The starting design was an antibody Fv modelled against the sugar-specific transcriptional regulator TrmB from Halobacteria, possibly just one domain of it. It sat across a largely helical surface, with heavy-chain loops making most of the contacts.

Target sequence: MDEETRAVLEEMPPSAKLVYKTLEYEGPLTQGELATESLLPSRTVRYALTTLTEEGVIEERLHIQDARKRLYSLSSEEHATADSDIAVDEPS

Starting design: VH: EVKLEESGGGLVQPGRSMKLSCVASGFNFENRNMNWVRQSPEKGLEWIAQIRVGLGGDETYYSDSVKGRFTISRDDSKSSVYLQMKNLRSEDMGIYYCTWLGYKKSNWGQGTSVTVSS VL: DVVMTQTPLSLPVSLGDQASISCRSSQSLLKSSGLNSLHWYLQKPGQSPKLLIHRASYRASGVPDRFSGSGSGTDFTLKISRVEAEDLGVYFCSQKSGYRYTFGGGTKLELK

Folding the sequences together gives this model.
């Protein structure tokens, strides 16, 4: 975790921190899986994902097996000189 | 590919109303705080309105220049955000952008032009 | 509202020149985290704005390293070490306080 990400996370609500740590520990998850794994209500997970995505500390990709779902993961700490390893387009 | 596509602009007389639309694709629209930003030669870029995902439902915020006249809304089932503009004035003229203003990335549509003239 | 003031309004350059653009805010943008809520955008002719620099000094993805941002508090600078043709356009600084955004008036980077 780089210094920018740590500083950003320290100012976030406990629910957003929990979602971030759930992704850190469990790896990539859908929104539904995050609600299950974090034990947070679905609305709370949605709010956390909105905040974490806006801050750029997590990223969203299409689910390889089901294009109707989005898969969430921690953002890469390195800015790759080639944008080559994402299975789907980034949401930017 | 993320895409934001505005529509609904055009020529309108002062005092009349107009509704702008923006359709989004390429991301999970339901988890985005969306904004309208307008651009004019006189004022440059000016943030107008935001609709946020809140714990108790959508939360809306407006610049002082449009508060009470403009209403931002969203329809998550259509991946759309709207701007209802009432009592338009000449100072509301400009290009209106639908935006997501992330801290590390931003997405802007191409803009839709609003001309207020008699 | 927080007022953002950019200078210069127009910056004529030759390709290969170094360019420097200033942004000043009426209030400190330094948060308790040590991060500054100051961003830089580039609007190329006929296009919508695109994010270049976030939080004063961090380049957005895909932004070449000839762009650098510096400053803290109320005074910020964007530098381009060697201007290329693709860098021409209007540069805007912006800030976010609460849920509100304010933009600087813009600096047009153009050929002499």
């Amino acid at each position: 975790m780089d210094e920018e990400t740590r500083a950003v996370l320290e100012e976030m609500p406990p629910s957003a921190k929990l979602v971030y740590k759930t992704l850190e520990y469990e790896g990539p998850l859908t929104q539904g899986e995050l609600a299950t794994e974090s034990l947070l209500p679905s609305r709370t997970v949605r709010y956390a994902l909105t905040t974490l995505t806006e801050e750029g500390v997590i990223e969203e990709r299409l689910h390889i097996q089901d294009a109707r779902k989005r898969l969430y993961s921690l953002s890469s700490e390195e800015h790759a000189t080639a944008d080559s390893d994402i299975a789907v387009d980034e949401p930017s | 590919e993320v895409k934001l596509e505005e529509s609904g602009g055009g020529l309108v007389q002062p005092g009349r109303s107009m509704k702008l639309s923006c359709v989004a694709s390429g991301f999970n629209f339901e988890n985005r705080n969306m904004n309208w930003v307008r651009q004019s030669p006189e004022k440059g870029l000016e943030w107008i309105a935001q609709i946020r995902v809140g714990l108790g439902g959508d939360e809306t915020y407006y610049s002082d220049s449009v508060k009470g006249r403009f209403t931002i809304s969203r329809d998550d089932s259509k991946s759309s955000v709207y701007l209802q503009m009432k009592n338009l004035r000449s100072e509301d003229m400009g290009i209106y952008y639908c935006t997501w203003l992330g801290y590390k990335k931003s997405n802007w549509g191409q803009g839709t032009s609003v001309t207020v003239s008699s | 509202d927080v007022v953002m003031t950019q200078t210069p309004l127009s910056l004529p350059v030759s390709l290969g020149d170094q360019a420097s653009i200033s942004c000043r805010s009426s209030q400190s943008l330094l948060k308790s985290s040590g991060l500054n809520s100051l961003h830089w955008y580039l609007q190329k002719p006929g296009q919508s704005p695109k994010l270049l620099i976030h939080r004063a000094s961090y380049r957005a993805s895909g932004v070449p390293d000839r762009f650098s941002g510096s400053g803290s508090g109320t005074d910020f600078t964007l530098k381009i070490s060697r201007v290329e043709a693709e860098d021409l356009g209007v540069y805007f600084c912006s800030q976010k306080s609460g849920y509100r955004y304010t933009f600087g008036g813009g600096t047009k980077l153009e050929l002499k």

All structures and outcomes here are computational predictions, not experimental measurements. Binder residues carry H: or L: for the heavy or light chain, numbered sequentially rather than by an antibody scheme; residues without a prefix belong to the target.

CDR-H1 reached Gln31, Glu60 and Tyr72, while CDR-H2 lay along the helix bearing Arg43, Arg46 and Tyr47. Further along that helix, Glu54 met H:Asn33, H:Arg52, L:Lys96 and CDR-H3. The light chain also covered Glu4, Ala7 and Glu11. Each candidate was made from, and compared with, the best design so far.

The first candidate combined H:N33Q with L:R59Y and ranked far lower. H:Asn33 in CDR-H1 had hydrogen-bonded to Glu54, whereas L:Arg59 in CDR-L2 had no stable contact. The longer glutamine may have misplaced the amide, but the model could not dock this candidate reliably, and neither substitution was tested alone.

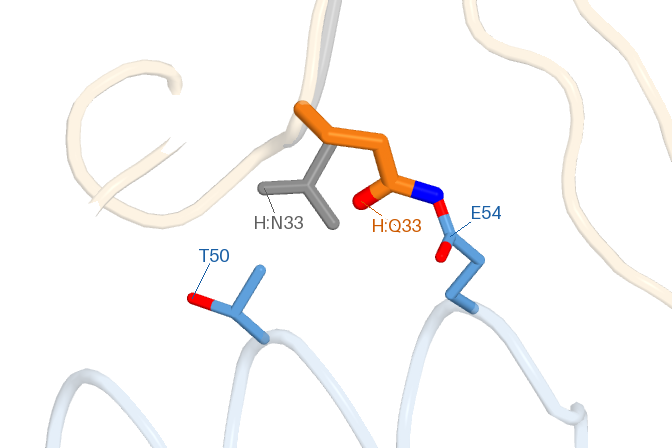
H:N33Q is overlaid on the earlier pose near Thr50 and Glu54, with the old side chain gray, the new one orange and target residues blue. Only one of the repeated predictions is pictured each time, with dashes for its possible hydrogen bonds; the discussion ignores those that don't recur across predictions.

H:L55P, in CDR-H2, left predicted binding about the same. Leucine had rested against Thr44 and Tyr47 and made a backbone hydrogen bond to Arg43. Proline kept only the Tyr47 contact, suggesting that a compact ring was enough here.

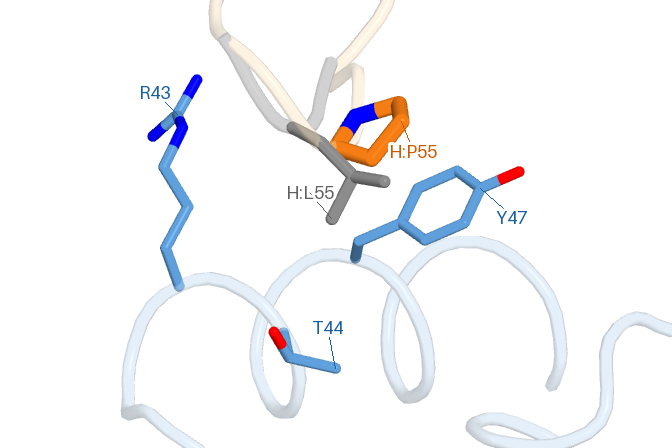
H:L55P is shown with Arg43, Thr44 and Tyr47.

With H:N28D in CDR-H1, the ranking again held level. Aspartate preserved the backbone hydrogen bond to Glu60 and the hydrogen bond to Tyr72, and added contact with Arg70. It also put a negative charge beside Glu60, which may have offset any gain.

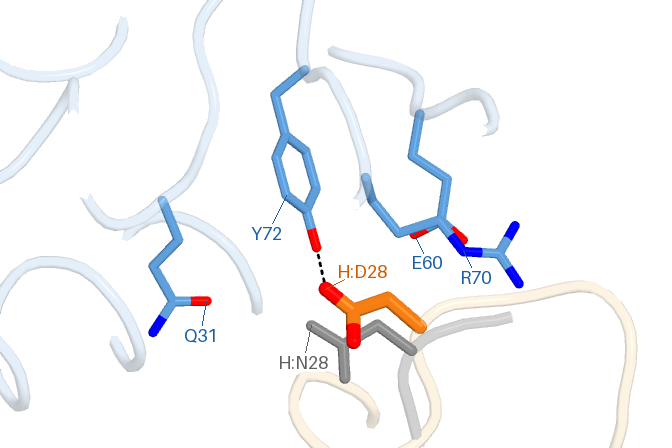
H:N28D is shown with Gln31, Glu60, Arg70 and Tyr72.

Pairing L:S33A with L:R55H was expected to hurt badly. L:Ser33 in CDR-L1 had lain against Ala7 and Glu11, and L:Arg55 in CDR-L2 had formed salt bridges with Glu4 and Glu55. Histidine, shorter and mostly neutral, would struggle to replace those bridges. That explanation remained tentative, since both residues changed and no dependable pose emerged.

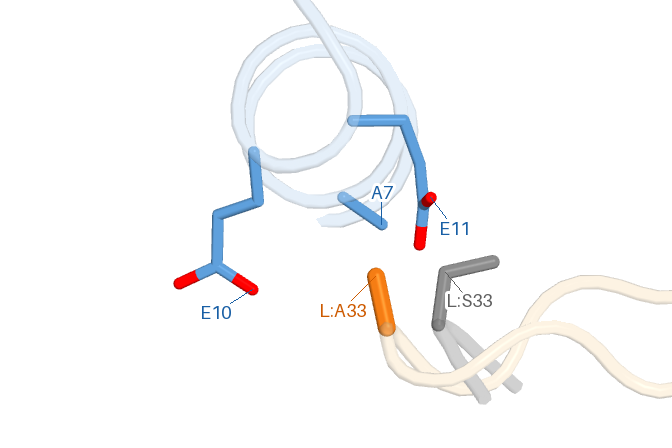
L:S33A is shown with Ala7, Glu10 and Glu11.

The CDR-H1 substitutions H:N31S and H:R32Y made binding much less likely, by the model. H:Asn31 had hydrogen-bonded to Gln31 and Tyr72, and through its backbone to Thr50, while H:Arg32 had paired with Glu60. Serine has less reach and tyrosine lacks the charge, so either could have mattered; the new pose was too uncertain to interpret.

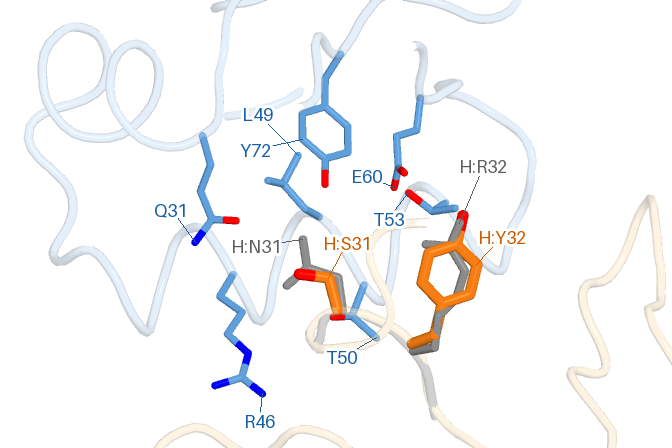
H:N31S and H:R32Y are shown with Gln31, Arg46, Leu49, Thr50, Thr53, Glu60 and Tyr72.

H:G26H made no appreciable difference to the ranking. This CDR-H1 glycine had only grazed Arg70, and histidine found no lasting partner, although H:Asn31 picked up a hydrogen bond to Arg46.

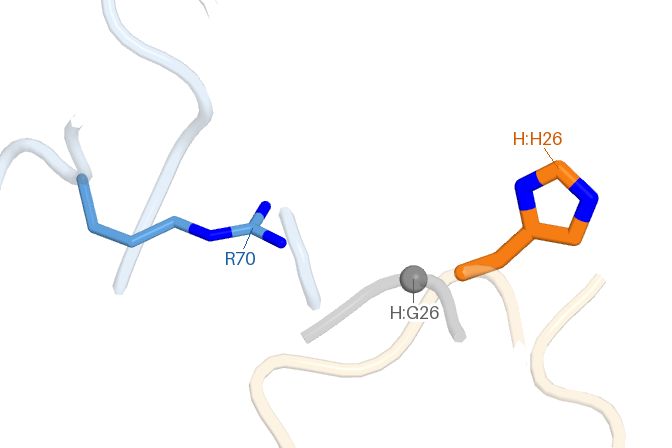
H:G26H is shown with Arg70.

A candidate carrying H:E30R and L:S33N was predicted to bind far more weakly. H:Glu30 in CDR-H1 had made a backbone hydrogen bond to Arg46, so arginine there might have brought like charges together. Asparagine might also have crowded L:Ser33's place against Ala7 and Glu11. Without a trustworthy pose, these remained guesses.

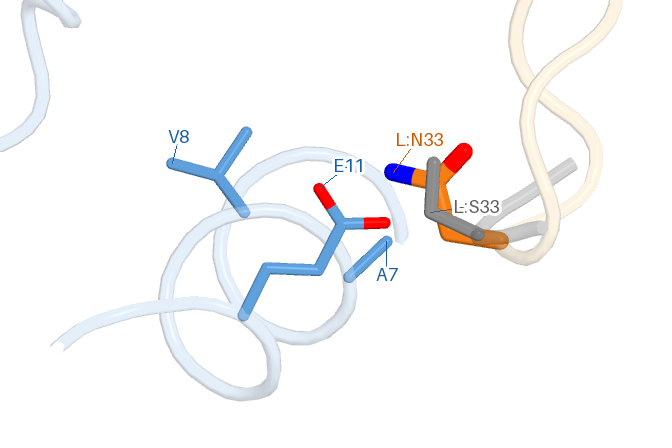
L:S33N is overlaid on the earlier pose near Ala7, Val8 and Glu11.

H:G56E, in CDR-H2, was predicted to improve binding and was carried forward. Neither glycine nor glutamate held a steady target contact, but H:Asp58 gained a salt bridge with Arg43, and the H:Gly54 backbone hydrogen-bonded to the same arginine. The benefit was probably indirect, through loop shape or added negative charge near a basic patch.

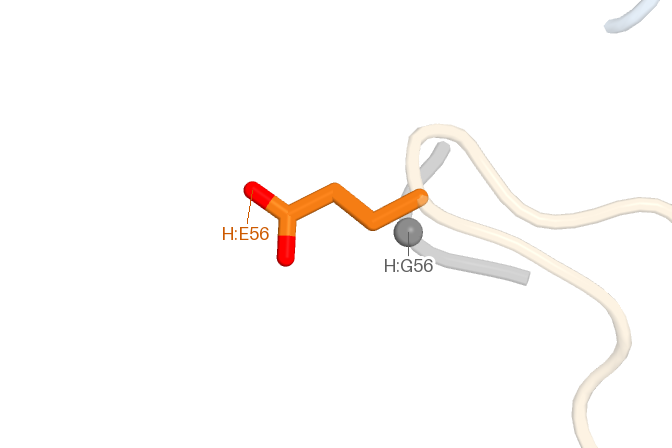
H:G56E is shown with no target residue close enough to draw.

Next, H:R32V with H:L55Q ranked far below the best design so far. Valine gave up the Glu60 salt bridge and merely brushed Thr50. Glutamine kept the Tyr47 contact and made a backbone hydrogen bond to Arg43, but H:Asp58 lost its bridge to that residue. Since H:55 had already tolerated proline, the missing charge at H:32 was the likelier cause.

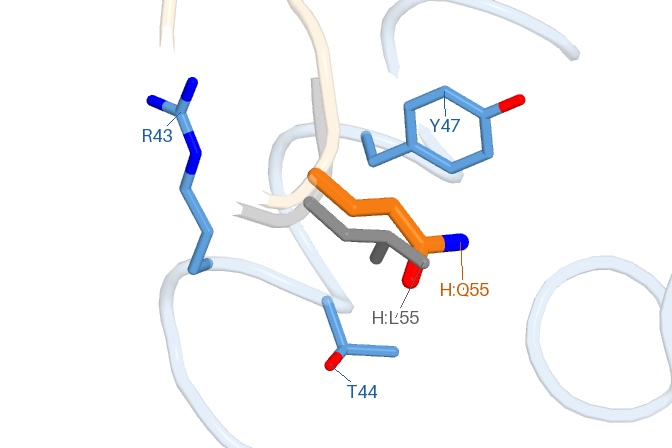
H:L55Q is shown with Arg43, Thr44 and Tyr47.

H:K104R and H:K105R, both in CDR-H3, were expected neither to help nor to hurt. H:Lys104 had rested on Gly56; arginine added a salt bridge to Glu4 and hydrogen bonds to Thr5 and the Glu55 backbone. H:105 had no stable contact before or after. The richer contacts did not explain the flat result.

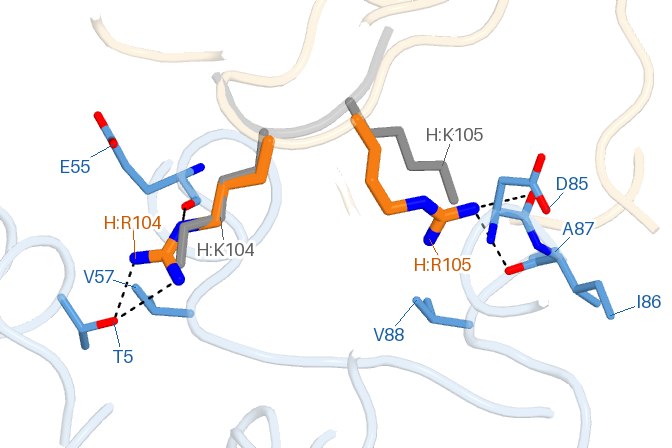
H:K104R and H:K105R are shown with Thr5, Glu55, Val57, Asp85, Ile86, Ala87 and Val88.

Combining H:L55P with H:Y103T was predicted to tighten binding, and both substitutions were kept. Proline again held Tyr47 and let go of Thr44. In CDR-H3, threonine retained tyrosine's backbone hydrogen bond to Glu54 and its packing against Glu55, while adding a hydrogen bond to Glu55. Proline's earlier neutral result pointed toward threonine as the contributor, though that test had preceded H:G56E.

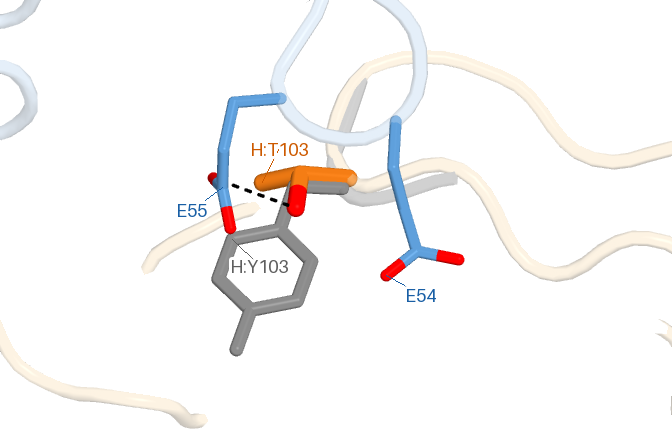
H:Y103T is shown with Glu54 and Glu55.

H:E56T together with H:W100Q was predicted to impair binding. Threonine, like the glutamate in this background, only skimmed Arg43. H:Trp100 in CDR-H3 had covered Thr53 and Glu54, whereas glutamine made no steady contact. Losing that broad aromatic surface was a plausible cost, but so was removing the previously helpful glutamate.

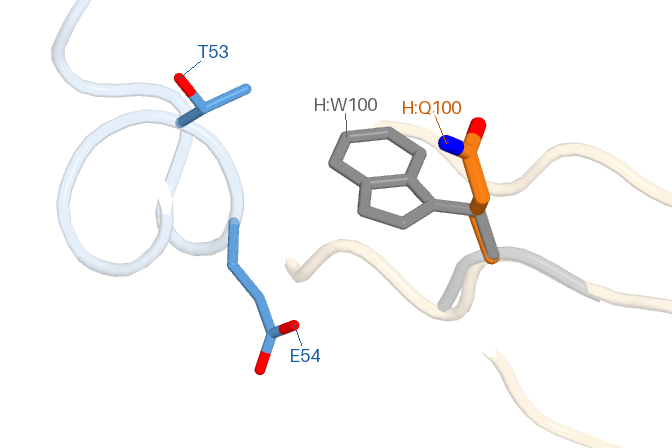
H:W100Q is shown with Thr53 and Glu54.

The candidate with H:G26W and H:T103W ranked much lower. H:Trp103 reproduced threonine's contacts with Glu54 and Glu55, and H:Trp26 found no stable partner. However, H:Phe27 now met Leu62 and Arg70, and H:Asn28 lost its backbone hydrogen bond to Glu60. Added bulk may have displaced CDR-H1, although neither tryptophan could be singled out.

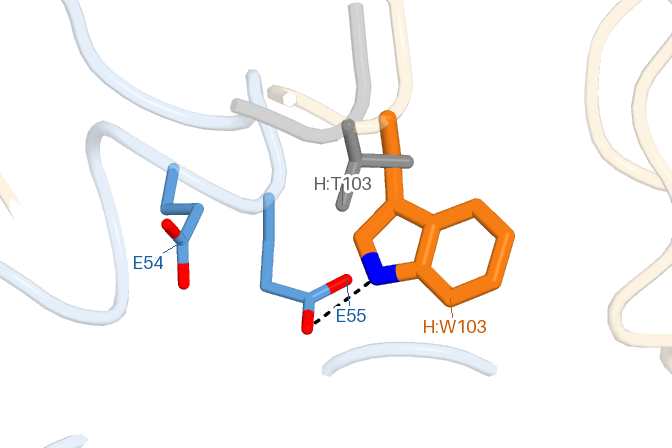
H:T103W is shown with Glu54 and Glu55.

For H:R32K plus H:P55D, predicted binding was essentially unchanged. Lysine maintained the Glu60 salt bridge, while aspartate traded proline's packing on Tyr47 for glancing contacts with Arg43 and Tyr47. Elsewhere, H:Lys104 gained a bridge to Glu4, while H:Asn31 lost Gln31 and H:Val53 lost Arg46, so gains and losses may have cancelled.

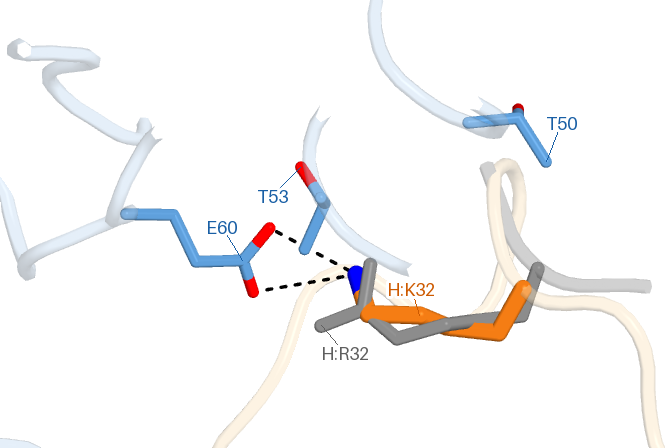
H:R32K, made alongside H:P55D, is shown with Thr50, Thr53 and Glu60.

H:R32K with H:G57E ranked higher and became the best design so far. Lysine again paired with Glu60, and the CDR-H2 glutamate kept glycine's backbone hydrogen bond to Arg43. These unchanged contacts did not account for the gain. Extra negative charge near Arg43 might have helped, but the two substitutions were not separated.

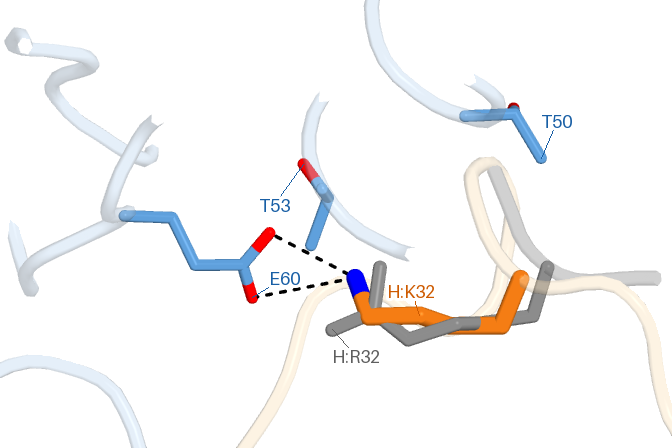
H:R32K, made alongside H:G57E, is shown with Thr50, Thr53 and Glu60.

That candidate was the overall best, carrying H:R32K, H:L55P, H:G56E, H:G57E and H:Y103T. It ranked far above the start and had a confidently modelled interface.

Final design: VH: EVKLEESGGGLVQPGRSMKLSCVASGFNFENKNMNWVRQSPEKGLEWIAQIRVGPEEDETYYSDSVKGRFTISRDDSKSSVYLQMKNLRSEDMGIYYCTWLGTKKSNWGQGTSVTVSS VL: DVVMTQTPLSLPVSLGDQASISCRSSQSLLKSSGLNSLHWYLQKPGQSPKLLIHRASYRASGVPDRFSGSGSGTDFTLKISRVEAEDLGVYFCSQKSGYRYTFGGGTKLELK

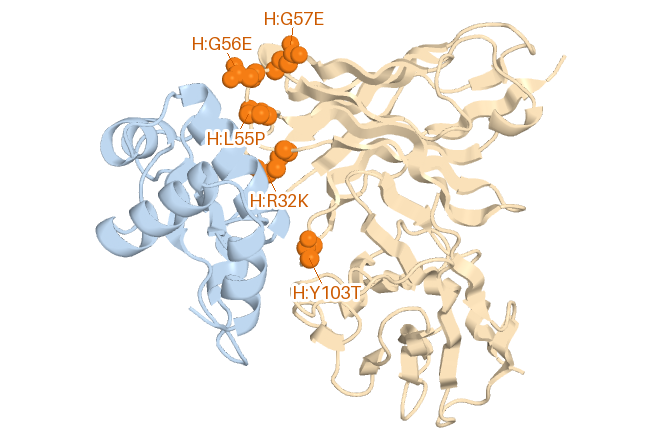
The final complex is shown with the target pale blue, the binder pale orange and the changed side chains as orange spheres.

Overall, the predictions favored matching this target's charged patches. Glu54 was the hub, held by H:Asn33, the basic H:Arg52 and L:Lys96, aromatic H:Trp100 and the H:103 backbone. Arginine or lysine at H:32 suited Glu60, and L:Arg55 bridged Glu4 and Glu55. The basic patch suited acidic partners: H:Asp58 for Arg43 and H:Asp76 for Arg46, with glutamates at H:56 and H:57 nearby.

The favored design also kept hydrogen-bonding asparagines at H:28 and H:31, and small hydroxyl side chains at H:103 and L:33, facing Glu55 and Glu11. H:55 appeared forgiving, with proline sufficient against Tyr47.

The predictions argued against removing positive charge at H:32 or L:55, introducing it at H:30, lengthening H:Asn33, replacing H:Trp100, or placing tryptophans at H:26 and H:103. Each of those warnings came from paired substitutions, so the individual blame remained an inference.